The binder, a nanobody, covers a largely helical and nonpolar surface, edged by polar and charged side chains, on an HTH lysR-type domain-containing protein from Saccharospirillaceae. Nothing here has been assayed: all structures and effects on binding are a model's predictions.

Target sequence: MIDLNLYRVFDAVYRERNLTLAGRRLGVSQPAVSNALGRLRSHYNDPLFIRRGREMRPTALAERIVPTVQQALMMLGETLEPGR

Starting nanobody: QVQLVESGGGLVQAGGSLRLSCAASGRTSSIILMGWFRQAPGKEREFVAAIISSGGSTYYADSVKGRFTISRDNAKNTVYLQMNSLKPEDTAVYYCAALAVIRGSSGKTGLSMYWGQGTQVTVSS

The two are predicted to dock like this:
């Protein structure tokens, strides 16, 4: 089951490269971020991010979908409720 | 991989109602959300409403909240926009959009936004 919030988590992890910092950006716990990422991983059958040292590095698939995810979030955010 | 066909546009007097339909075909099981955008002449395309495939959560632009309702018929893979209390400011081409998971020609998974060709809504004063 995929919803818009899972893609908000994906974008936060992409930007922060760190699950704890992604959680801080979103105002949720790190376990909530990890859970959401797990759901996306199951859906795409891909890790999406792999731990390399202290950071989470995007996979090729994650890199392929980032532009579309960010475009969709921007369009919805700009219309519904601009980022502030 | 997904085709979208809008219908239901037309000319209506202010205060009237119209119902737009968007039928999805192709790999419809890969659709994550569907929605409506509109573009008036000389203006940027703006978001109107969206519905999430899983759970059915809905989202609306402030300018249409309380007047427009988005809904979905899962059996027909069709999304509806019920537009009530129409105003001249609602005049625009309305586009259906879908965010869907895709498989490329190489079999690689991706994500894409699909658009219909649009349907004209004109609200006369």
């Amino acid at each position: 089951m995929i919803d818009l919030n899972l893609y908000r988590v994906f974008d936060a992890v992409y930007r922060e490269r760190n699950l704890t910092l992604a959680g801080r950006r979103l105002g949720v716990s790190q376990p909530a971020v990890s859970n959401a990422l797990g759901r996306l991983r199951s859906h795409y059958n891909d890790p999406l991010f792999i731990r390399r040292g202290r950071e989470m590095r995007p996979t090729a698939l994650a890199e392929r979908i980032v532009p579309t995810v960010q475009q969709a979030l921007m369009m919805l955010g700009e219309t519904l409720e601009p980022g502030r | 991989q997904v085709q979208l066909v809008e219908s239901g546009g037309g000319l209506v007097q202010a205060g009237g109602s119209l119902r737009l339909s968007c039928a999805a075909s192709g790999r419809t099981s890969s659709i994550i959300l569907m929605g409506w955008f509109r573009q008036a002449p000389g203006k940027e395309r703006e978001f109107v409403a969206a519905i999430i495939s899983s759970g059915g959560s809905t989202y609306y632009a402030d300018s249409v909240k309380g007047r427009f309702t988005i809904s979905r018929d899962n059996a027909k893979n069709t999304v509806y926009l019920q537009m009530n209390s129409l105003k001249p400011e609602d005049t625009a081409v309305y586009y259906c959009a879908a965010l869907a998971v895709i498989r490329g020609s190489s079999g690689k998974t991706g994500l894409s936004m699909y658009w219909g060709q649009g349907t004209q809504v004109t609200v006369s004063s």

Numbering runs sequentially along each chain and follows no antibody scheme. At the start, binder L111 in CDR3 sits among target Y7, I65, T68 and V69, while binder I32 in CDR1 rests on target Y7 and framework F37 on target M75. Each trial modifies the best design so far, called the parent, and is compared with it.

Trial 1 makes L99S in CDR3, where the leucine grazes target T68 and A72. Computed binding goes down, and the model finds no reliable placement for the binder. The leucine may supply nonpolar cover or loop support that a small, polar serine cannot.

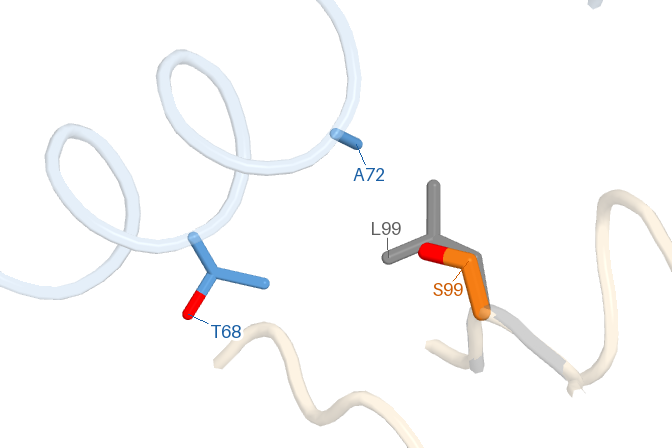
L99S overlaid on the parent's pose, with the old side chain in gray, the new one in orange, and target T68 and A72 in blue. Each close-up shows one of several predicted models, with close polar atoms joined by dashes; only those that persist from model to model count as bonds in the text.

Trial 2, I52V, shortens a CDR2 side chain that lies against target L4. Predicted binding is essentially unchanged, and the parent stays. The valine only brushes target I2, but binder Y59 now meets target L4, which may compensate.

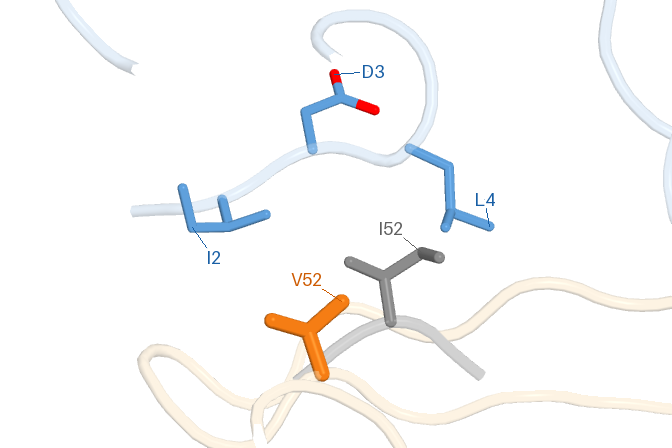
I52V beside target I2, D3 and L4.

Trial 3 is L111V/S112W in CDR3. Besides its nonpolar contacts, L111 has a backbone hydrogen bond to target T68, a residue that S112 skims. The pair is predicted to weaken binding and leaves the pose uncertain. Valine may underfill the leucine's site, or tryptophan may crowd its edge.

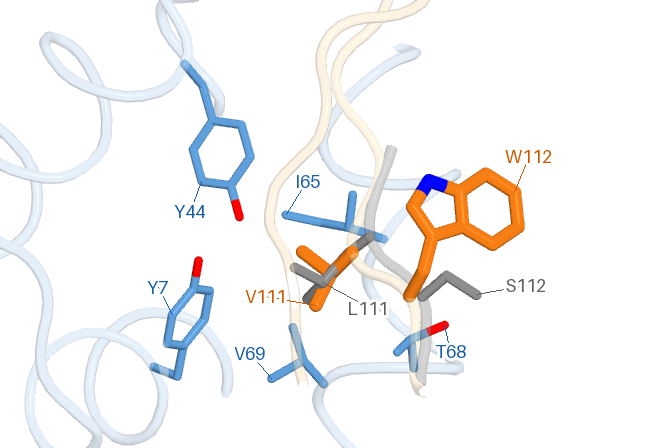
L111V/S112W on the parent's pose, with target Y7, Y44, I65, T68 and V69.

In trial 4, S54I/T109E, the CDR2 serine being replaced touches target M1, and the CDR3 threonine rests on target Y44 with a backbone hydrogen bond to target R64. The predicted effect is negative, with no dependable pose. Glutamate might have paired with that arginine, but its charge may sit poorly against the tyrosine. S54I could equally be responsible.

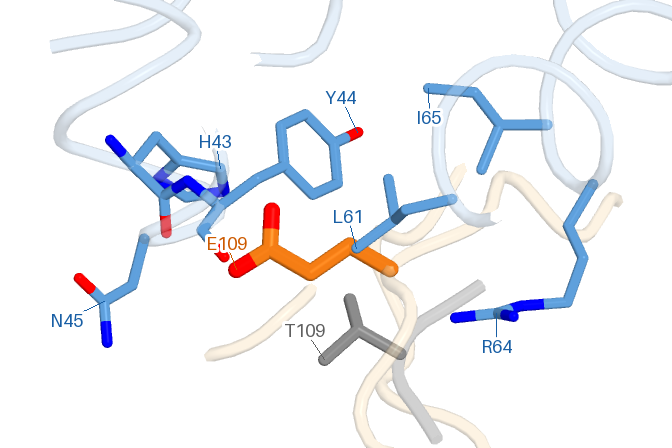
T109E on the parent's pose, near target Y44, L61 and R64.

Trial 5 tries K108Q/G110F in CDR3. K108 lies against target R64, close to its like charge, and G110 lightly contacts target Y44 and I65. Predicted binding is reduced, and no clear binding mode emerges. Any relief of repulsion may be outweighed by putting a ring where glycine allows a close approach.

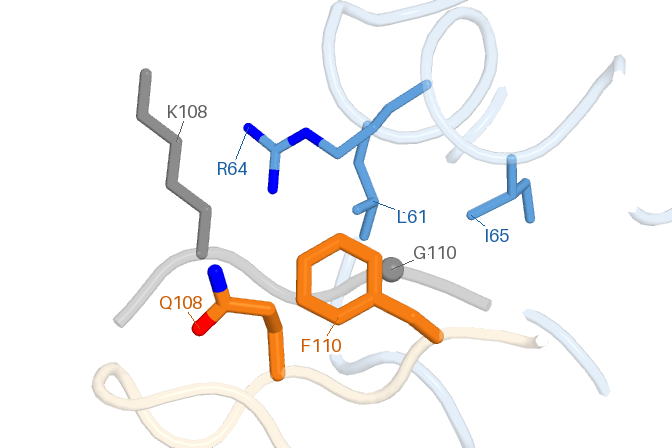
K108Q/G110F with target L61, R64 and I65.

Trial 6, G104P/T109P, replaces a CDR3 glycine with no steady target contact and the threonine on target Y44. The modelled interface improves, and this design becomes the parent. P109 lies against target Y44 and L61, although the backbone bond to R64 is not seen, and P104 makes no consistent contact. A proline ring plausibly suits that nonpolar patch, and either proline could stiffen the loop.

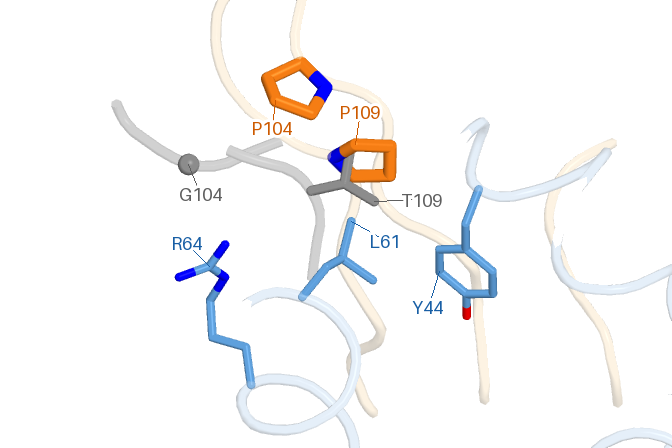
G104P/T109P with target Y44, L61 and R64.

Trial 7 makes L33W in CDR1, at a leucine just within reach of target L4 and L76. Computed binding goes down sharply, and the binder has no settled position. Light contact need not mean spare room, and tryptophan is probably too large here.

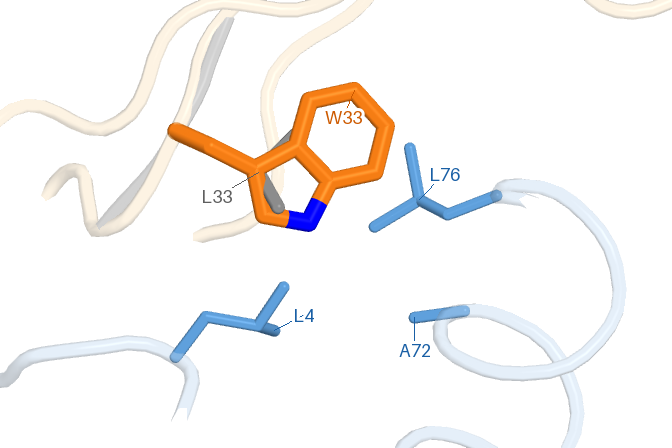
L33W on the parent's pose, with target L4, A72 and L76.

Trial 8 is A50M/G110Y. A50 in CDR2 grazes target L76, as G110 does target Y44 and I65. The predicted effect is strongly negative, without a trustworthy pose. Both replacements add bulk at tiny residues, so either could hold the surfaces apart.

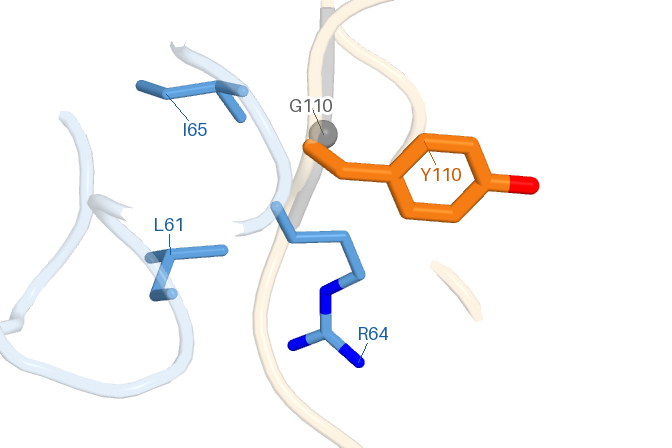
G110Y near target L61, R64 and I65.

Trial 9, S53T/P109V, changes a CDR2 serine on target M1 and the proline on target Y44 and L61. Predicted binding is greatly reduced, and the complex is poorly defined. Valine is also nonpolar, so proline's backbone constraint may be what matters, though S53T may contribute.

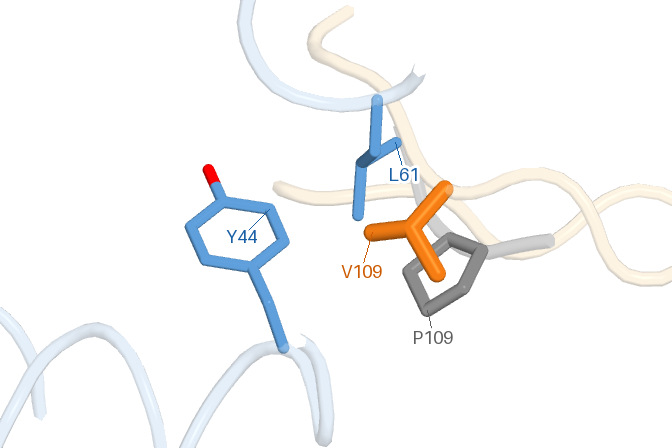
P109V beside target Y44 and L61.

Trial 10 makes K108Q/P109L, replacing the lysine near target R64 and the same proline. The modelled interface deteriorates severely, leaving no reliable contacts to read. Leucine may be unable to hold the turn as proline does, but its effect cannot be separated from the lysine's loss.

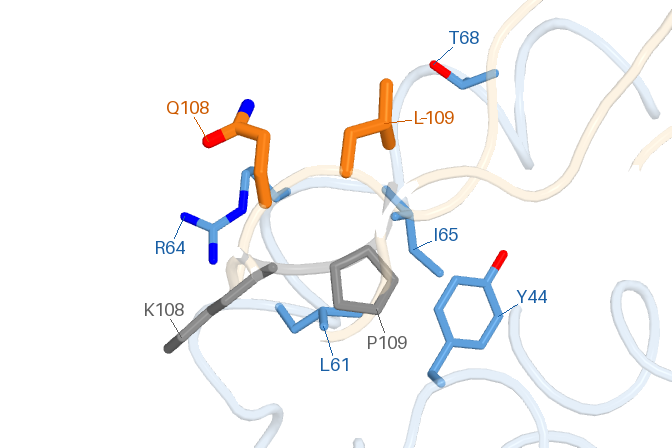
K108Q/P109L on the parent's pose, near target Y44, L61 and R64.

Trial 11 applies I52V to the proline-bearing parent, where I52 still rests on target L4. Computed binding goes up, and the replacement is carried forward. Here the valine keeps the L4 contact, unlike in trial 2. That alone does not explain a gain over isoleucine, but the altered CDR3 may seat the binder so that the shorter side chain fits better.

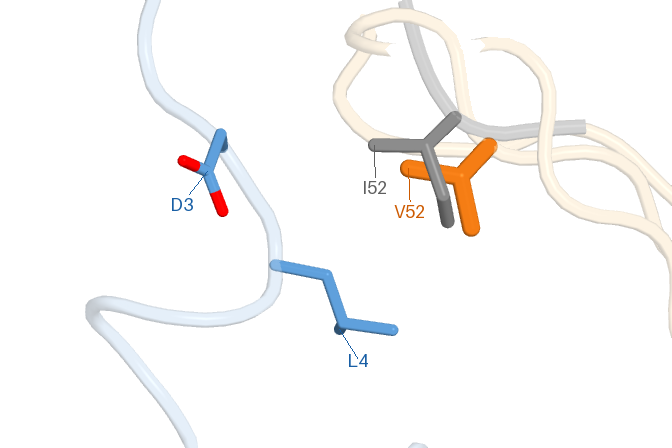
I52V with target D3 and L4.

Trial 12 is P109L/G110D. In this parent, P109 contacts target Y44 and has a backbone hydrogen bond to target R64, while G110 skims target Y44 and I65. The pair is predicted to weaken binding greatly, and the pose becomes uncertain. Losing the proline and placing a charge beside nonpolar surface are both plausible causes.

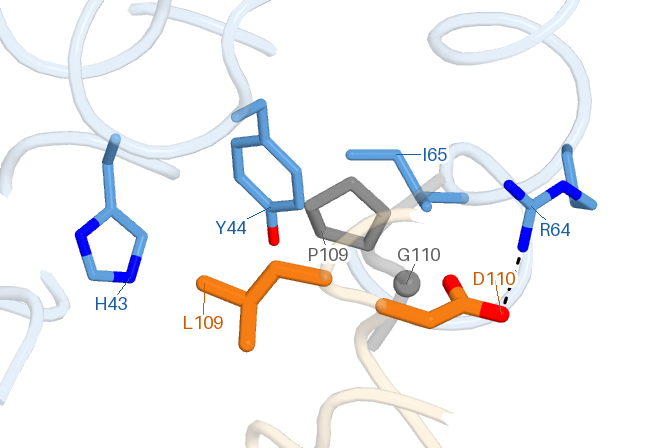
P109L/G110D with target H43, Y44, R64 and I65.

Trial 13 tries Y59N/L99R. Y59 in CDR2 hydrogen-bonds to target R8 and E78 and leans on target L76, and L99 now sits against target A72. Computed binding goes far down, with no convincing placement. Asparagine probably lacks the tyrosine's reach, and arginine may bury an unpaired charge.

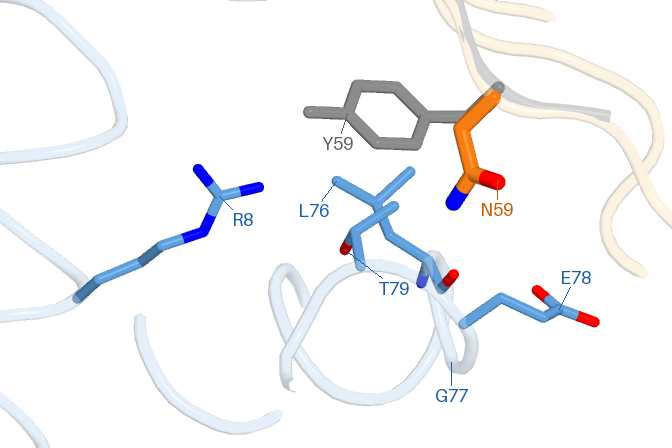
Y59N on the parent's pose, near target R8, L76 and E78.

Trial 14, L111F, alters only the leucine nestled among target Y7, I65, T68 and V69. The predicted effect is strongly negative, and the model cannot place the binder with confidence. Since phenylalanine is also hydrophobic, the site appears to select for size and shape.

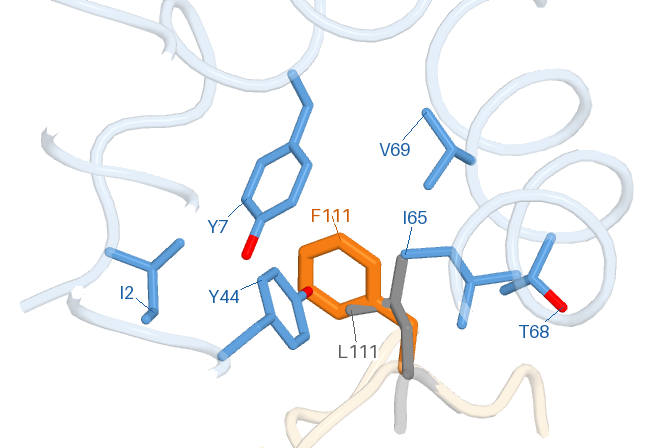
L111F among target Y7, Y44, I65, T68 and V69.

Trial 15 makes L99K at the leucine on target A72. Predicted binding is much reduced, with no well-defined pose. Together with the serine and arginine variants, this suggests that the position needs a nonpolar side chain.

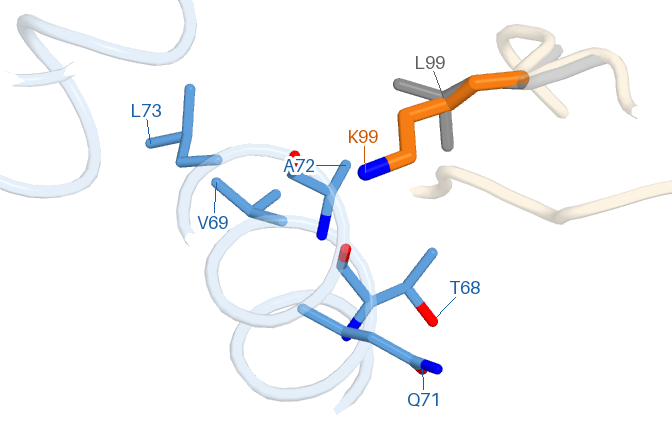
L99K on the parent's pose, near target T68, V69 and A72.

Trial 16 is A100V/V101T in CDR3. A100 has no persistent target contact, and V101 brushes target I2, Y7 and Y44. The pair is predicted to strengthen binding greatly and gives the new parent. T101 fits against target I2 and H43 and hydrogen-bonds to target Y7, H43 and Y44, while V100 has no steady contact. Threonine is close to valine in shape but adds a hydroxyl, which probably suits these polar ring side chains. V100 may also help by shaping the loop.

Neighbouring contacts shift too. Binder P104 now meets target Y44, and binder R103 rests on target H43 instead of bonding to its backbone. Binder L99 eases off target A72, and binder K108 gives up a salt bridge with target D46 and lies near target R64.

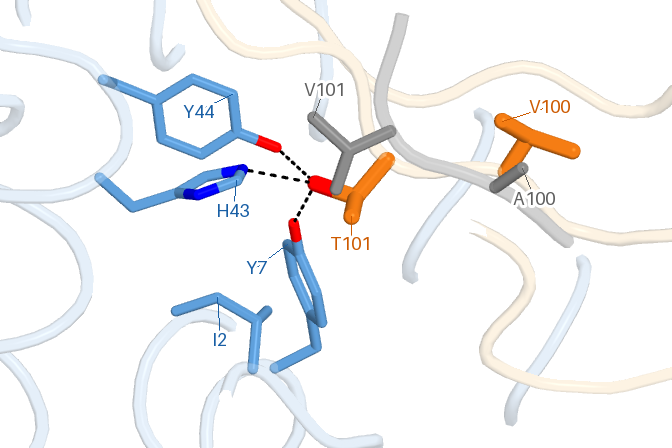
A100V/V101T with target I2, Y7, H43 and Y44.

Trial 17 makes K108Q/P109W. K108 lies along target R64, and P109 covers target Y44 and L61 with a backbone bond to R64. The modelled interface deteriorates sharply. Q108 has no steady contact, W109 only grazes target R64, and binder T101 no longer packs against target H43. Binder L33 and L99 gain contacts with target L76 and A72, respectively, but tryptophan seems unable to take the proline's seat.

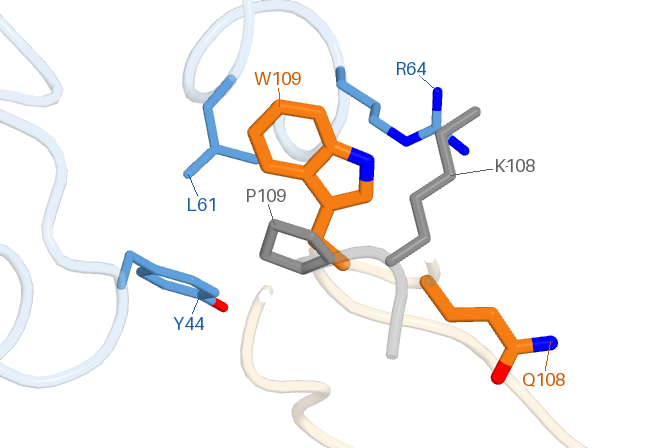
K108Q/P109W with target Y44, L61 and R64.

Trial 18, T101V/K108G, replaces the threonine bonded to target Y7, H43 and Y44 and the lysine on target R64. Computed binding goes down. V101 contacts target I2, Y7 and H43 without the hydrogen bonds. G108 gains a backbone bond to target R64, while binder P109 loses its own along with its contact with target L61. Binder R103 leaves target H43, and binder I32 and L33 pick up target D3 and L76, respectively. The result fits a role for the threonine hydroxyl, although glycine may also loosen the loop.

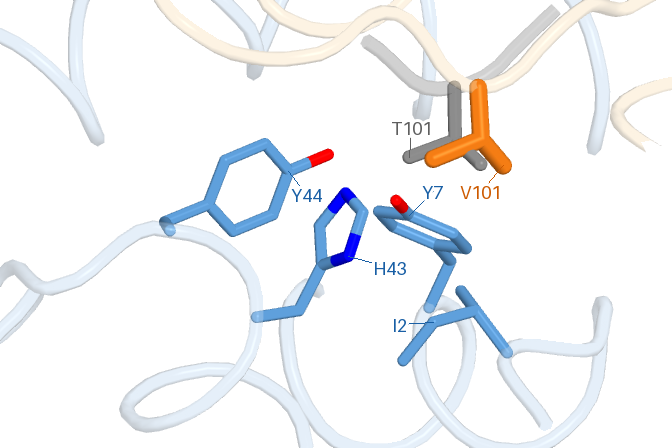
T101V with target I2, Y7, H43 and Y44.

Trial 19 is Y59F/I102L. Y59 bonds to target R8 and E78 and rests on target L76, and I102 in CDR3 skims target H43 and Y44. Predicted binding is about unchanged, so the parent stays. F59 lies against target L76 and E78 without hydrogen bonds, and L102 keeps the same light contacts. Binder K108's charge moves away from target R64, and binder P109 loses target L61. The ring at binder position 59 may matter more than its hydroxyl.

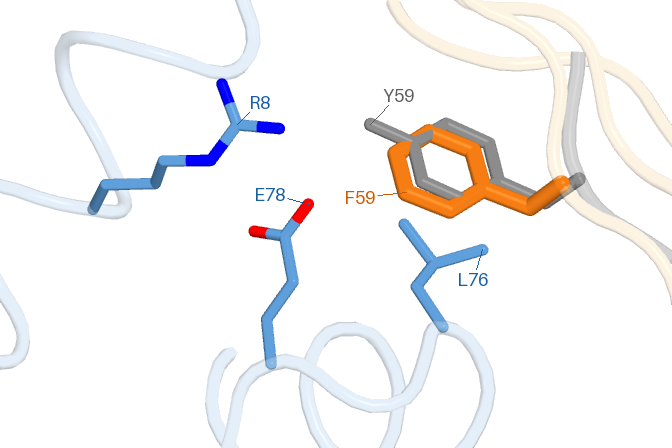
Y59F with target R8, L76 and E78.

The best design overall comes from trial 16 and carries I52V/A100V/V101T/G104P/T109P. Its interface is confidently modelled, and its predicted binding is greatly improved over the start.

Final nanobody: QVQLVESGGGLVQAGGSLRLSCAASGRTSSIILMGWFRQAPGKEREFVAAIVSSGGSTYYADSVKGRFTISRDNAKNTVYLQMNSLKPEDTAVYYCAALVTIRPSSGKPGLSMYWGQGTQVTVSS

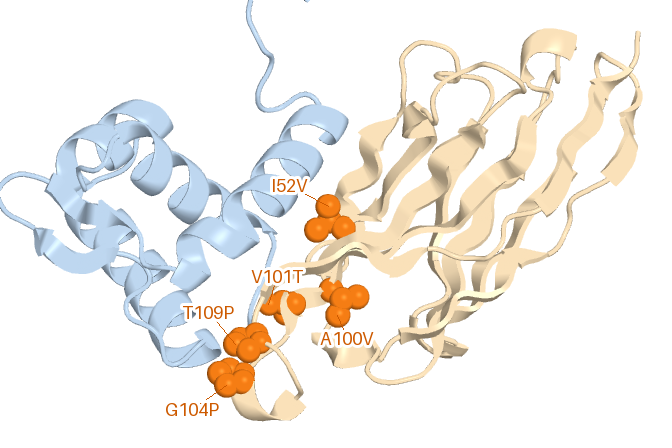
The final complex, with the target in pale blue, the binder in pale orange, and side chains that differ from the start as orange spheres.

Against this target, the predictions favor a closely fitted CDR3: leucine at 111 among target Y7, I65, T68 and V69, proline at 109 on target Y44 and L61, glycine at 110 with a backbone bond to target Y44, and threonine at 101 bonding to target Y7, H43 and Y44. Binder P109 and T101 arrive with P104 and V100, respectively, so each pair shares its credit. Around this core, the favored binder has nonpolar or aromatic side chains, with I32 on target Y7, V52 on target L4, F37 on target M75, and F47 and Y59 on target L76.

The predictions disfavor polar or charged residues at binder position 99, tryptophan at 33 and phenylalanine at 111. On the evidence of paired replacements only, they also disfavor adding bulk or charge at 110 and giving up proline at 109, and they show no benefit from removing binder K108 despite the like charge of target R64.